The target was the bacterial large ribosomal subunit protein uL22: MKAIANNIRISDKKLNVIAKIVRGMEAKKALDILRFMPNKGGFLMHKVLASAVANAIHNDMQELAGLTIGSVSVTKGIVYKRGNPISRGRSHPILKRTSNVTLELRVK

The starting binder was an antibody Fv with heavy and light variable domains: VH: QVQLVQSGAEVRKPGASVKVSCKASGDTLKKSTISWVRQAPGQGLEWMGSIRPQRGLTAYAQKFQGRVTITADESTSTAYMELSSLRSEDTAIYYCARLELSIDSFDSWGKGTLVTVSS VL: DIQMTQSPSTLSASIGDRVTITCRASEGIYGFLAWYQQKPGKAPKLLIYKASNLHSGAPSRFSGSGSGTDFTLTISSLQPDDFATYYCQQNLTLSPTFGGGTKLEIK

Structure prediction before any mutation:
């Protein structure tokens, strides 16, 4: 009962803060808390959690009320490089970090 | 593209049973959840139950619990729905549908099987 | 069970109109909602998944919005092919439930 999201546009440091908040939480409670978080990390983690919940319900025939978050693993993903215009026709690289997240549910 | 081919129309008397088949193309059945949804004439859609053949898991709507049995045969890539103790109210079109987990929705439907229950 | 209430049950509209159909869940379903189109004698066809994502086989004039309990399906400019019955469906529970349908008719 898991969902994986690769190369989502947020740093692993920011996403790990969200992961610590929801780790071990009842899935329904985590859905409610993440839905109301006013930041990008909350929105992205909510999407991953929703996918894991969908898998648990429809793939493993579980009920939402019986699910808890068992693990949330966040690792560094691909780093996108973008040019930033500077004087004299040169550009400086701008690094856009991504993260990989694996969220795993368990039955209480 | 997933194709679901259902068995032909059935006529039954009250109290009998009917078994409808749904053949999935390729390996679709192995990694799929197959659901059965019926539609009485002039009415809406009603979910009856689902099967995940790979795990041997089934779920049934409470309304049909005890009357419906959903099975699958992975060797023939075919799901079955059997409804027993038929009543005139069971006259409906019976659809099979595949739930695509990545989109969490029924993205493929069979054409339906008309089951008529008449005395 | 989560009950799904669609409104209106019947809607008359003209080609070119902007059409909005609503669906309300009896409790929060976050975004676990799909929209289907059904023409007479045919199986339902998926239009929108996860409340707002357009399915690859659906025309771009269709859009979905909403979260929680209140959801809408919008057709930006109605075409002749769009006269059909539309169903919403929640899939947050093991027992997914459908709305009662909205029949879209030519005015």
């Amino acid at each position: 009962m898991k969902a994986i999201a690769n190369n989502i546009r947020i740093s692993d440091k920011k996403l790990n803060v969200i992961a610590k908040i929801v780790r071990g939480m009842e899935a329904k409670k985590a859905l409610d808390i993440l839905r109301f978080m006013p930041n990008k990390g909350g929105f992205l983690m909510h999407k991953v959690l929703a996918s894991a919940v969908a898998n648990a319900i429809h793939n493993d025939m579980q009920e939402l009320a019986g699910l808890t978050i068992g693990s949330v693993s966040v690792t560094k993903g691909i780093v996108y490089k973008r040019g930033n215009p500077i004087s004299r026709g040169r550009s400086h690289p701008i690094l856009k970090r991504t993260s990989n997240v694996t969220l795993e549910l368990r039955v209480k | 593209q997933v194709q679901l081919v259902q068995s032909g129309a059935e006529v039954r008397k009250p109290g009998a049973s009917v078994k409808v088949s749904c053949k999935a193309s390729g390996d679709t059945l192995k990694k799929s959840t197959i659901s059965w949804v019926r539609q009485a004439p002039g009415q809406g859609l009603e979910w009856m139950g689902s099967i995940r053949p790979q795990r041997g898991l089934t779920a049934y709507a409470q309304k049909f619990q005890g009357r419906v049995t959903i099975t699958a045969d992975e060797s023939t890539s075919t799901a079955y729905m059997e409804l027993s103790s038929l009543r005139s109210e069971d006259t409906a079109i019976y659809y099979c549908a595949r739930l695509e987990l990545s989109i969490d929705s029924f993205d493929s439907w069979g054409k339906g099987t008309l089951v008529t229950v008449s005395s | 069970d989560i009950q799904m209430t669609q409104s209106p049950s019947t809607l008359s509209a003209s080609i070119g109109d902007r059409v909005t159909i609503t669906c309300r869940a009896s409790e929060g379903i976050y975004g676990f909602l799909a929209w289907y189109q059904q023409k007479p004698g045919k199986a339902p066809k998926l239009l929108i998944y996860k409340a707002s994502n357009l399915h690859s086989g659906a025309p771009s004039r269709f859009s979905g919005s909403g979260s929680g309990t209140d959801f809408t399906l919008t057709i930006s400019s109605l075409q002749p092919d769009d006269f059909a019955t539309y169903y919403c469906q929640q899939n947050l529970t093991l027992s997914p439930t459908f709305g009662g349908g909205t029949k879209l008719e030519i005015k």

The site comprised a helical surface of the target, including Leu31, Asp32, Arg35 and much of Ala50 to Asp60, and the loop from Met61 to Leu64. Binder residues are always marked heavy or light and numbered sequentially along each chain; unmarked residues belong to the target. All structures and effects on binding described here were computed, and none was measured. Each round altered the current lead, the best design up to that point, and was judged against it.

## Round 1: light 30 and 94

The first round put tryptophan in place of light Tyr30 and proline in place of light Leu94. The tyrosine had rested on Leu31, Asp32 and Arg35 and hydrogen-bonded to Asp32, while the leucine lay against Ile57, Met61 and Glu63. The pair was expected to hurt binding severely and was dropped. No reliable complex emerged. Tryptophan lacks the tyrosine hydroxyl and proline constrains the backbone, so either could have been responsible.

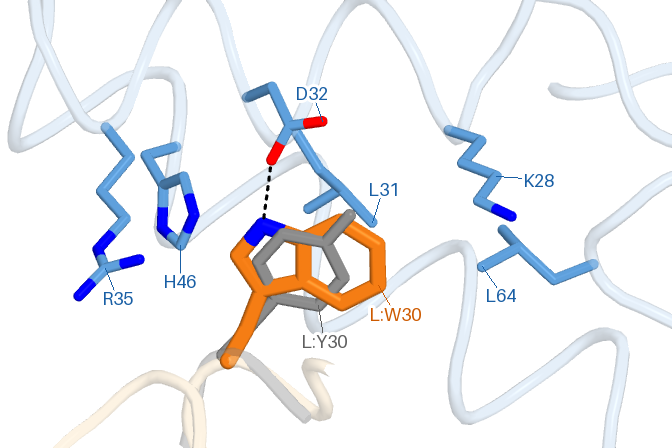
Tryptophan (orange) in place of light Tyr30 (gray), with target residues including Leu31, Asp32 and Arg35 in blue. The close-ups each come from a single predicted structure, whose polar contacts are dashed; the discussion ignores those that don't recur across predictions.

## Round 2: heavy 52 and light 91

Leucine replaced heavy Arg52, which had packed against and hydrogen-bonded to Asn59. Serine replaced light Asn91, whose backbone bonded to His58. These changes were expected to hurt badly, and the starting design stayed. The variant could not be placed with confidence. Leucine cannot reproduce arginine's polar contacts, a plausible cause that this round did not isolate.

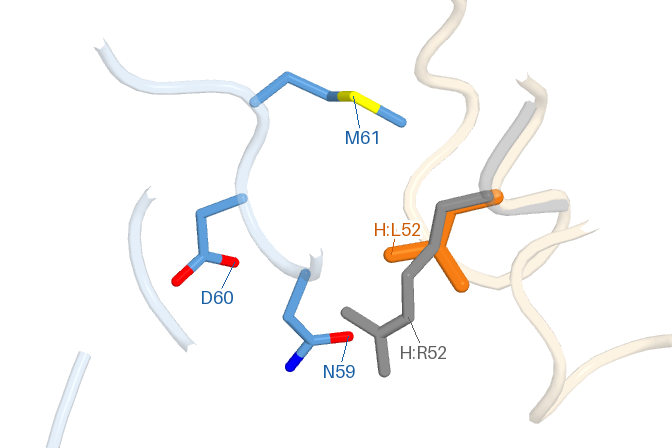
Leucine in place of heavy Arg52, overlaid on the earlier pose beside Asn59, Asp60 and Met61.

## Round 3: heavy 57 and 101

Tyrosine was tried in place of heavy Leu57, which covered Asp60 and Met61, with isoleucine in place of heavy Leu101, which met His58 and Asn59. Binding was expected to suffer greatly, so neither was kept. Without a dependable structure, crowding by the ring and altered branching in the isoleucine both remained possible explanations.

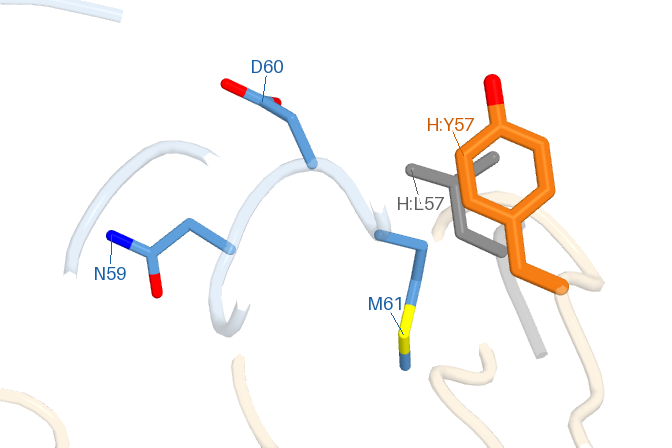
Tyrosine in place of heavy Leu57, near Asn59, Asp60 and Met61.

## Round 4: heavy 57

Arginine alone went in place of heavy Leu57, the neighbor of Asp60 and Met61. This was expected to make essentially no difference, and leucine was retained. Arginine still packed on Met61 and hydrogen-bonded to the Asp60 backbone, while light Asn91 gained packing on His58. Its long hydrocarbon stem probably stood in for leucine.

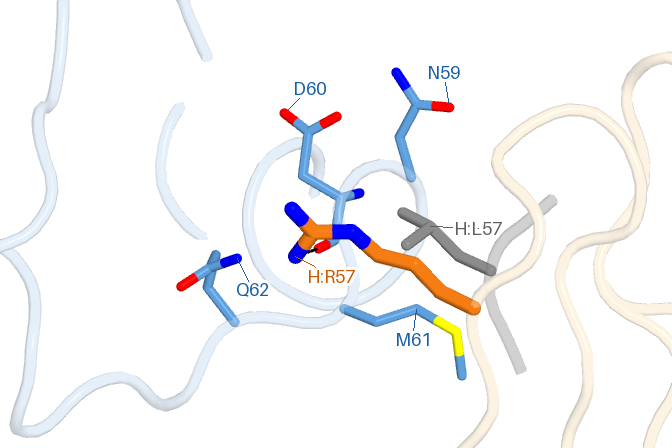
Arginine in place of heavy Leu57, alongside Asp60, Met61 and Gln62.

## Round 5: heavy 99

Phenylalanine was introduced in place of heavy Leu99, which lay against His58. The change was expected to help, and the variant became the current lead. His58 remained the partner, suggesting that a flat aromatic ring fitted the histidine better than a branched aliphatic side chain.

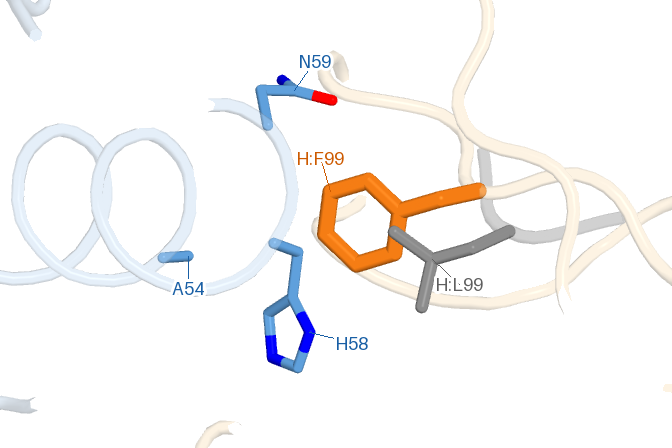
Phenylalanine in place of heavy Leu99, with Ala54, His58 and Asn59.

## Round 6: light 93

Leucine took the place of light Thr93, which only grazed Ile57, His58 and Glu63. This single change was expected to hurt severely and was discarded. No credible binding arrangement was found. The threonine's slight contacts did not explain the loss, although it may have supported the loop carrying light Leu92 and light Leu94.

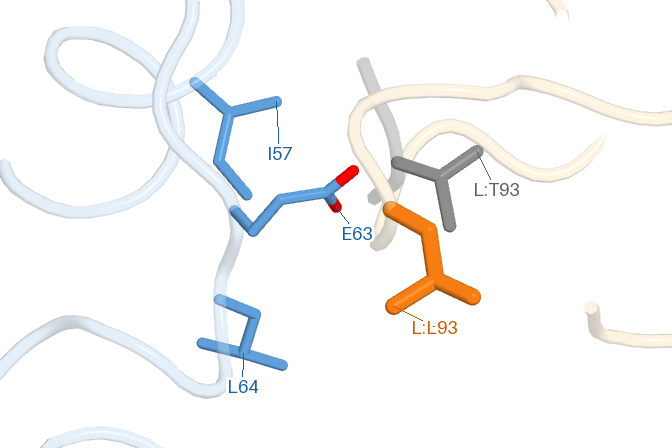
Leucine in place of light Thr93, near Ile57, Glu63 and Leu64.

## Round 7: light 92 and 94

This round placed aspartate at light Leu92, which touched Leu64, and tyrosine at light Leu94, which packed on Ile57, Met61 and Glu63 and bonded to Glu63 through its backbone. Together they were expected to do great harm and were rejected. The complex became too uncertain to interpret, but a charge beside Leu64 or a bulky ring beside Ile57 could each have spoiled hydrophobic packing.

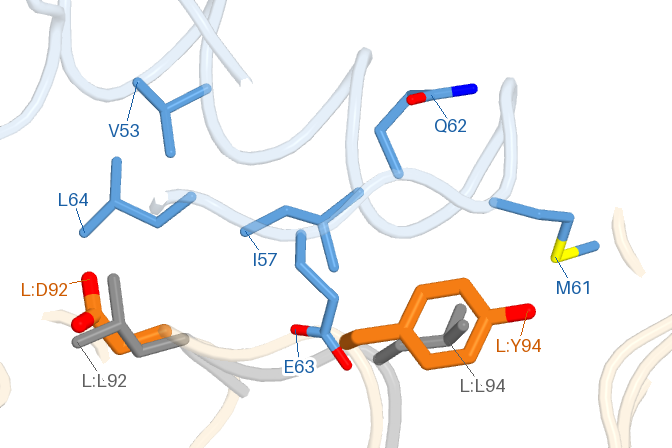
Aspartate and tyrosine in place of light Leu92 and light Leu94, overlaid on the earlier pose near Ile57, Met61, Glu63 and Leu64.

## Round 8: heavy 104

Leucine was substituted for heavy Asp104, which sat against Ala54. It was expected to hurt, and aspartate stayed. The leucine still touched Ala54, while heavy Leu101 gained contact with Ala54 and lost Asn59. The greasier side chain apparently disturbed the loop without finding a new partner.

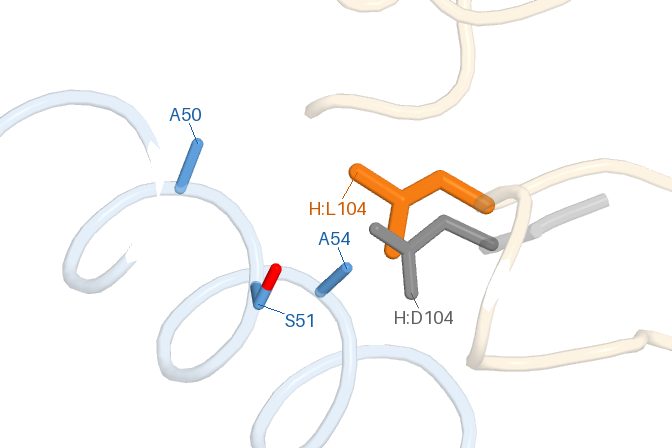
Leucine in place of heavy Asp104, facing Ala50, Ser51 and Ala54.

## Round 9: heavy 99 and light 32

Tyrosine went in place of both heavy Phe99, on His58, and light Phe32, on Ala50, Val53 and Ala54. The combination was expected to hurt and was set aside. Both rings kept their partners, and light Tyr32 added a hydrogen bond to the Ala50 backbone, so their contacts offered no explanation.

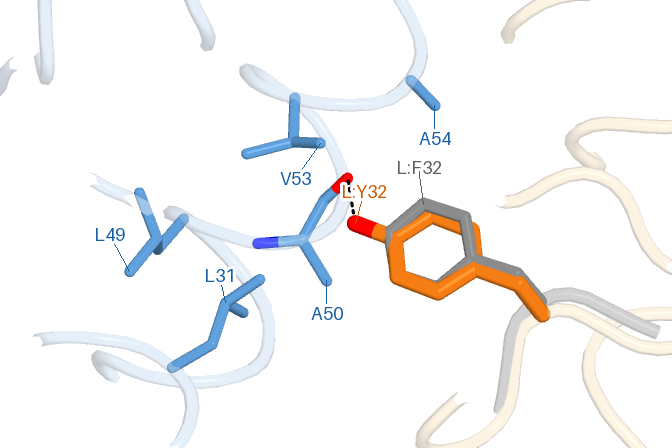
Tyrosine in place of light Phe32, among Ala50, Val53 and Ala54.

## Round 10: heavy 55 and light 91

Glutamine replaced heavy Arg55, which formed a salt bridge with Asp60, and tyrosine replaced light Asn91, which packed on His58 and bonded to it through the backbone. These changes were expected to hurt, leaving the current lead intact. The tyrosine preserved the His58 contacts, but glutamine scarcely reached Asn59 and Asp60. Light Tyr30 also lost a hydrogen bond to Lys28. The missing charge pair was a likely cause, though not an isolated one.

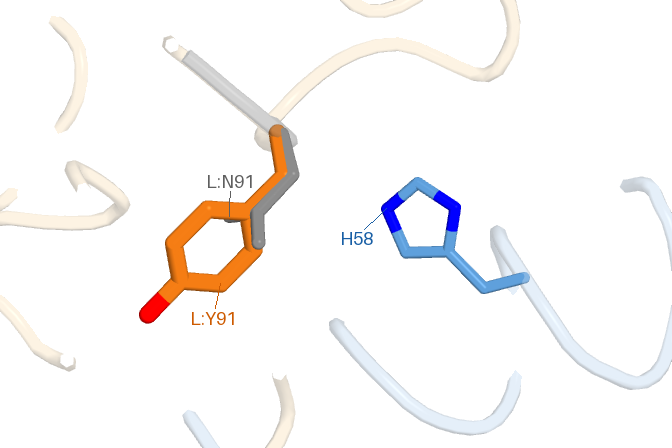
Tyrosine in place of light Asn91, beside His58.

## Round 11: heavy 104 and light 32

Tryptophan was put in place of heavy Asp104, next to Ala54, and aspartate in place of light Phe32, over Ala50, Val53 and Ala54. The pair was expected to hurt greatly and went no further. No trustworthy complex was obtained. A large ring may have crowded the helix, and a carboxylate would poorly suit its nonpolar patch.

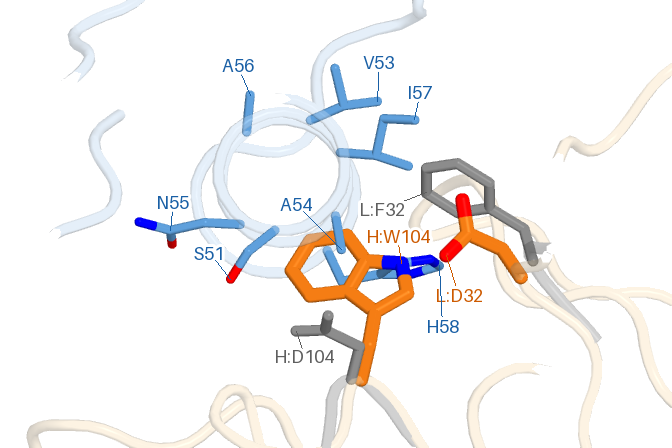
Tryptophan in place of heavy Asp104 and aspartate in place of light Phe32, overlaid on the earlier pose near Val53, Ala54 and Ile57.

## Round 12: heavy 55 and 101

Valine replaced heavy Arg55, the salt-bridge partner of Asp60, and phenylalanine replaced heavy Leu101, now against Asn55 and Asn59. Binding was expected to be badly hurt, and both were abandoned. The binding geometry was unresolved; lost charge, added bulk beside the asparagines, or both may have been to blame.

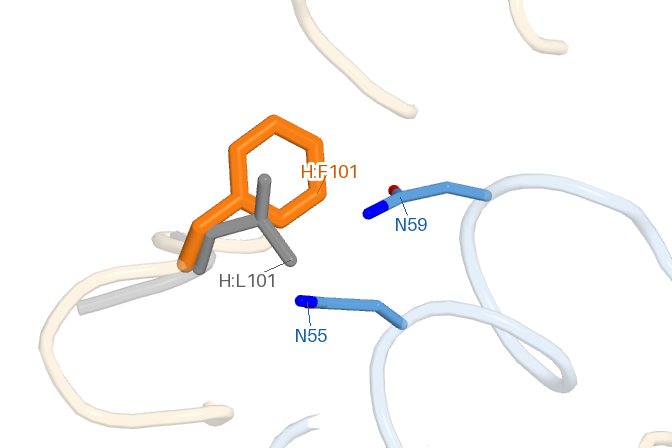
Phenylalanine in place of heavy Leu101, near Asn55 and Asn59.

## Round 13: light 32

Tyrosine in place of light Phe32, which covered Ala50, Val53 and Ala54, was now tried alone. It was expected to hurt, so phenylalanine remained. The packing persisted and the bond to the Ala50 backbone reappeared, while light Tyr30 lost its bond to Lys28. The new hydrogen bond may not have repaid the cost of removing a hydroxyl from water. This change could have accounted for round 9.

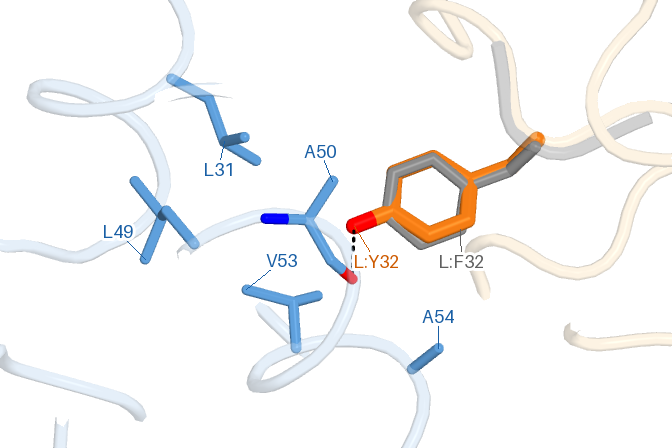
Tyrosine in place of light Phe32, with Leu31, Ala50, Val53 and Ala54.

## Round 14: heavy 99 and 101

Tyrosine in place of heavy Phe99, on His58, was paired with valine in place of heavy Leu101, on Asn55 and Asn59. The changes were expected to help, and both entered the current lead. Tyrosine stayed on His58, valine only brushed the asparagines, and heavy Ala59 gained contact with Met61. The smaller residue may have let the loop settle, but neither change could be credited alone. Light Tyr30 again lost its bond to Lys28, which therefore seemed dispensable.

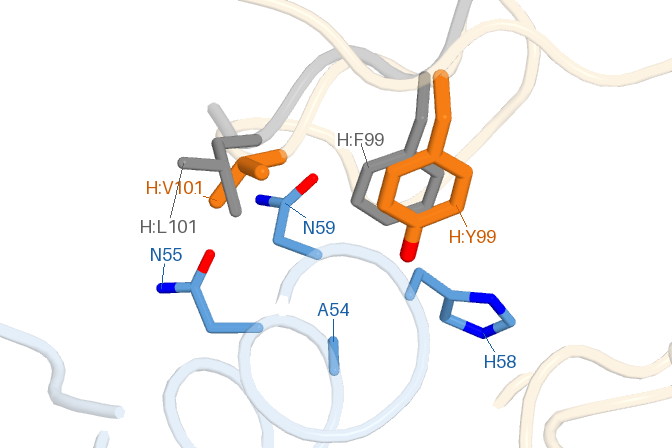
Tyrosine in place of heavy Phe99 and valine in place of heavy Leu101, around Asn55, His58 and Asn59.

## Round 15: light 32

Isoleucine was tested in place of light Phe32, still spanning Ala50, Val53 and Ala54. The change was expected to hurt and was not adopted. Isoleucine reached the alanines but missed Val53. Elsewhere some contacts formed, but heavy Arg52 lost a salt bridge to Asp60, light Tyr30 left Arg35, and light Leu94 lost its backbone bond to Glu63. Hydrophobicity alone seemed insufficient without the ring's breadth.

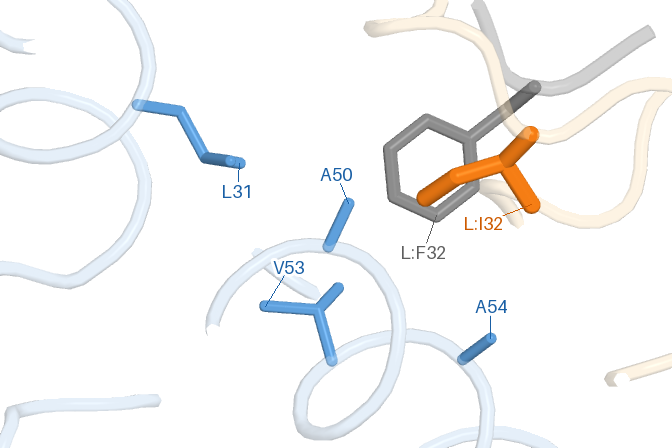
Isoleucine in place of light Phe32, facing Ala50, Val53 and Ala54.

## Round 16: heavy 55 and light 91

Lysine went in place of heavy Arg55, paired with Asp60, and serine in place of light Asn91, backbone-bonded to His58. This combination was expected to help and became the current lead. Lysine maintained the salt bridge, and serine kept the backbone bond while packing on His58. Their separate contributions were unknown, but the acceptance of serine pointed to the loss of heavy Arg52 as the likelier problem in round 2.

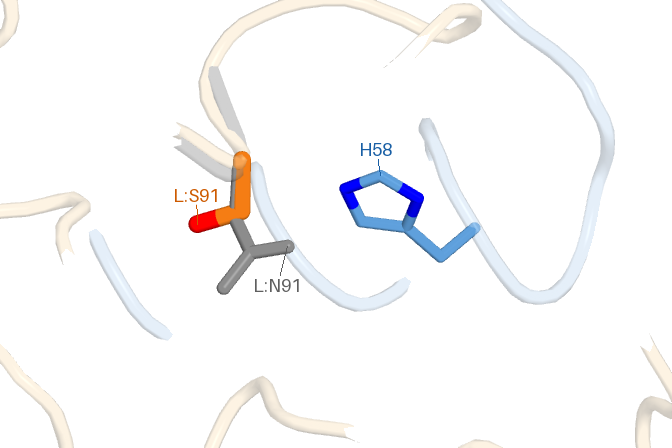
Serine in place of light Asn91, next to His58.

## Round 17: heavy 57 and 104

Serine replaced heavy Leu57, on Asp60 and Met61, and asparagine replaced heavy Asp104, on Ala54. They were expected to hurt, and the current lead stood. Asparagine kept the Ala54 contact, but serine hardly reached Met61; heavy Ala59 also lost Met61, and heavy Tyr99 lost Asn59. Thinner packing around the methionine was a plausible cause, although the lost charge may also have mattered.

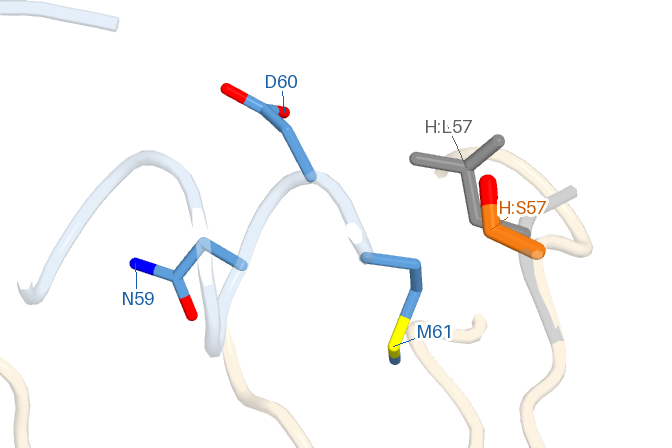
Serine in place of heavy Leu57, near Asn59, Asp60 and Met61.

## The final design

The best design came from round 16: VH: QVQLVQSGAEVRKPGASVKVSCKASGDTLKKSTISWVRQAPGQGLEWMGSIRPQKGLTAYAQKFQGRVTITADESTSTAYMELSSLRSEDTAIYYCARYEVSIDSFDSWGKGTLVTVSS VL: DIQMTQSPSTLSASIGDRVTITCRASEGIYGFLAWYQQKPGKAPKLLIYKASNLHSGAPSRFSGSGSGTDFTLTISSLQPDDFATYYCQQSLTLSPTFGGGTKLEIK

It differed from the start by heavy Lys55, heavy Tyr99, heavy Val101 and light Ser91. It was expected to bind far better, and its interface was modelled with confidence.

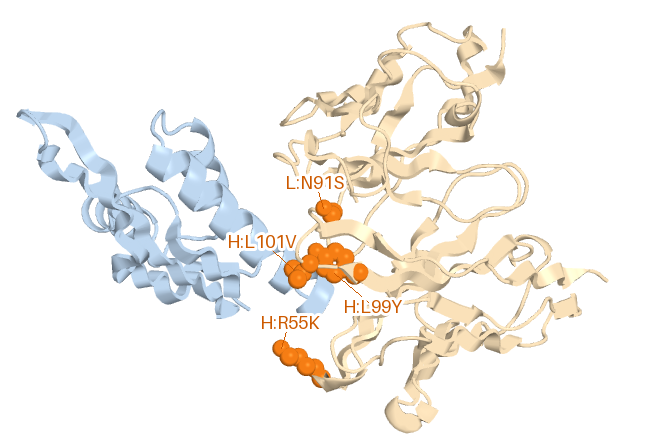
The final complex, with the target pale blue, the binder pale orange and side chains that differ from the start as orange spheres.

## What the target wanted

The predictions favored an aromatic ring at heavy 99 against His58, with light 91 supplying a backbone hydrogen bond and needing no more than a serine. Around Asn59 and Asp60 they favored positive charge, from arginine at heavy 52 and lysine or arginine at heavy 55. Met61 appeared to need a side chain with hydrocarbon reach at heavy 57, where leucine and arginine served about equally. Valine suited heavy 101 when accompanied by heavy Tyr99.

On the light chain, phenylalanine at 32 was preferred over tyrosine or isoleucine for the Ala50, Val53 and Ala54 patch. Light Tyr30 held the region around Asp32, and light Leu92 and light Leu94 covered Leu64, Ile57 and Met61, although these positions were changed only in pairs.

The predictions argued against leucine at light 93 or heavy 104, and, less certainly, against removing the positive charges near Asp60 or placing carboxylates on the nonpolar patches. An added hydrogen bond or a greasier side chain did not by itself improve predicted binding.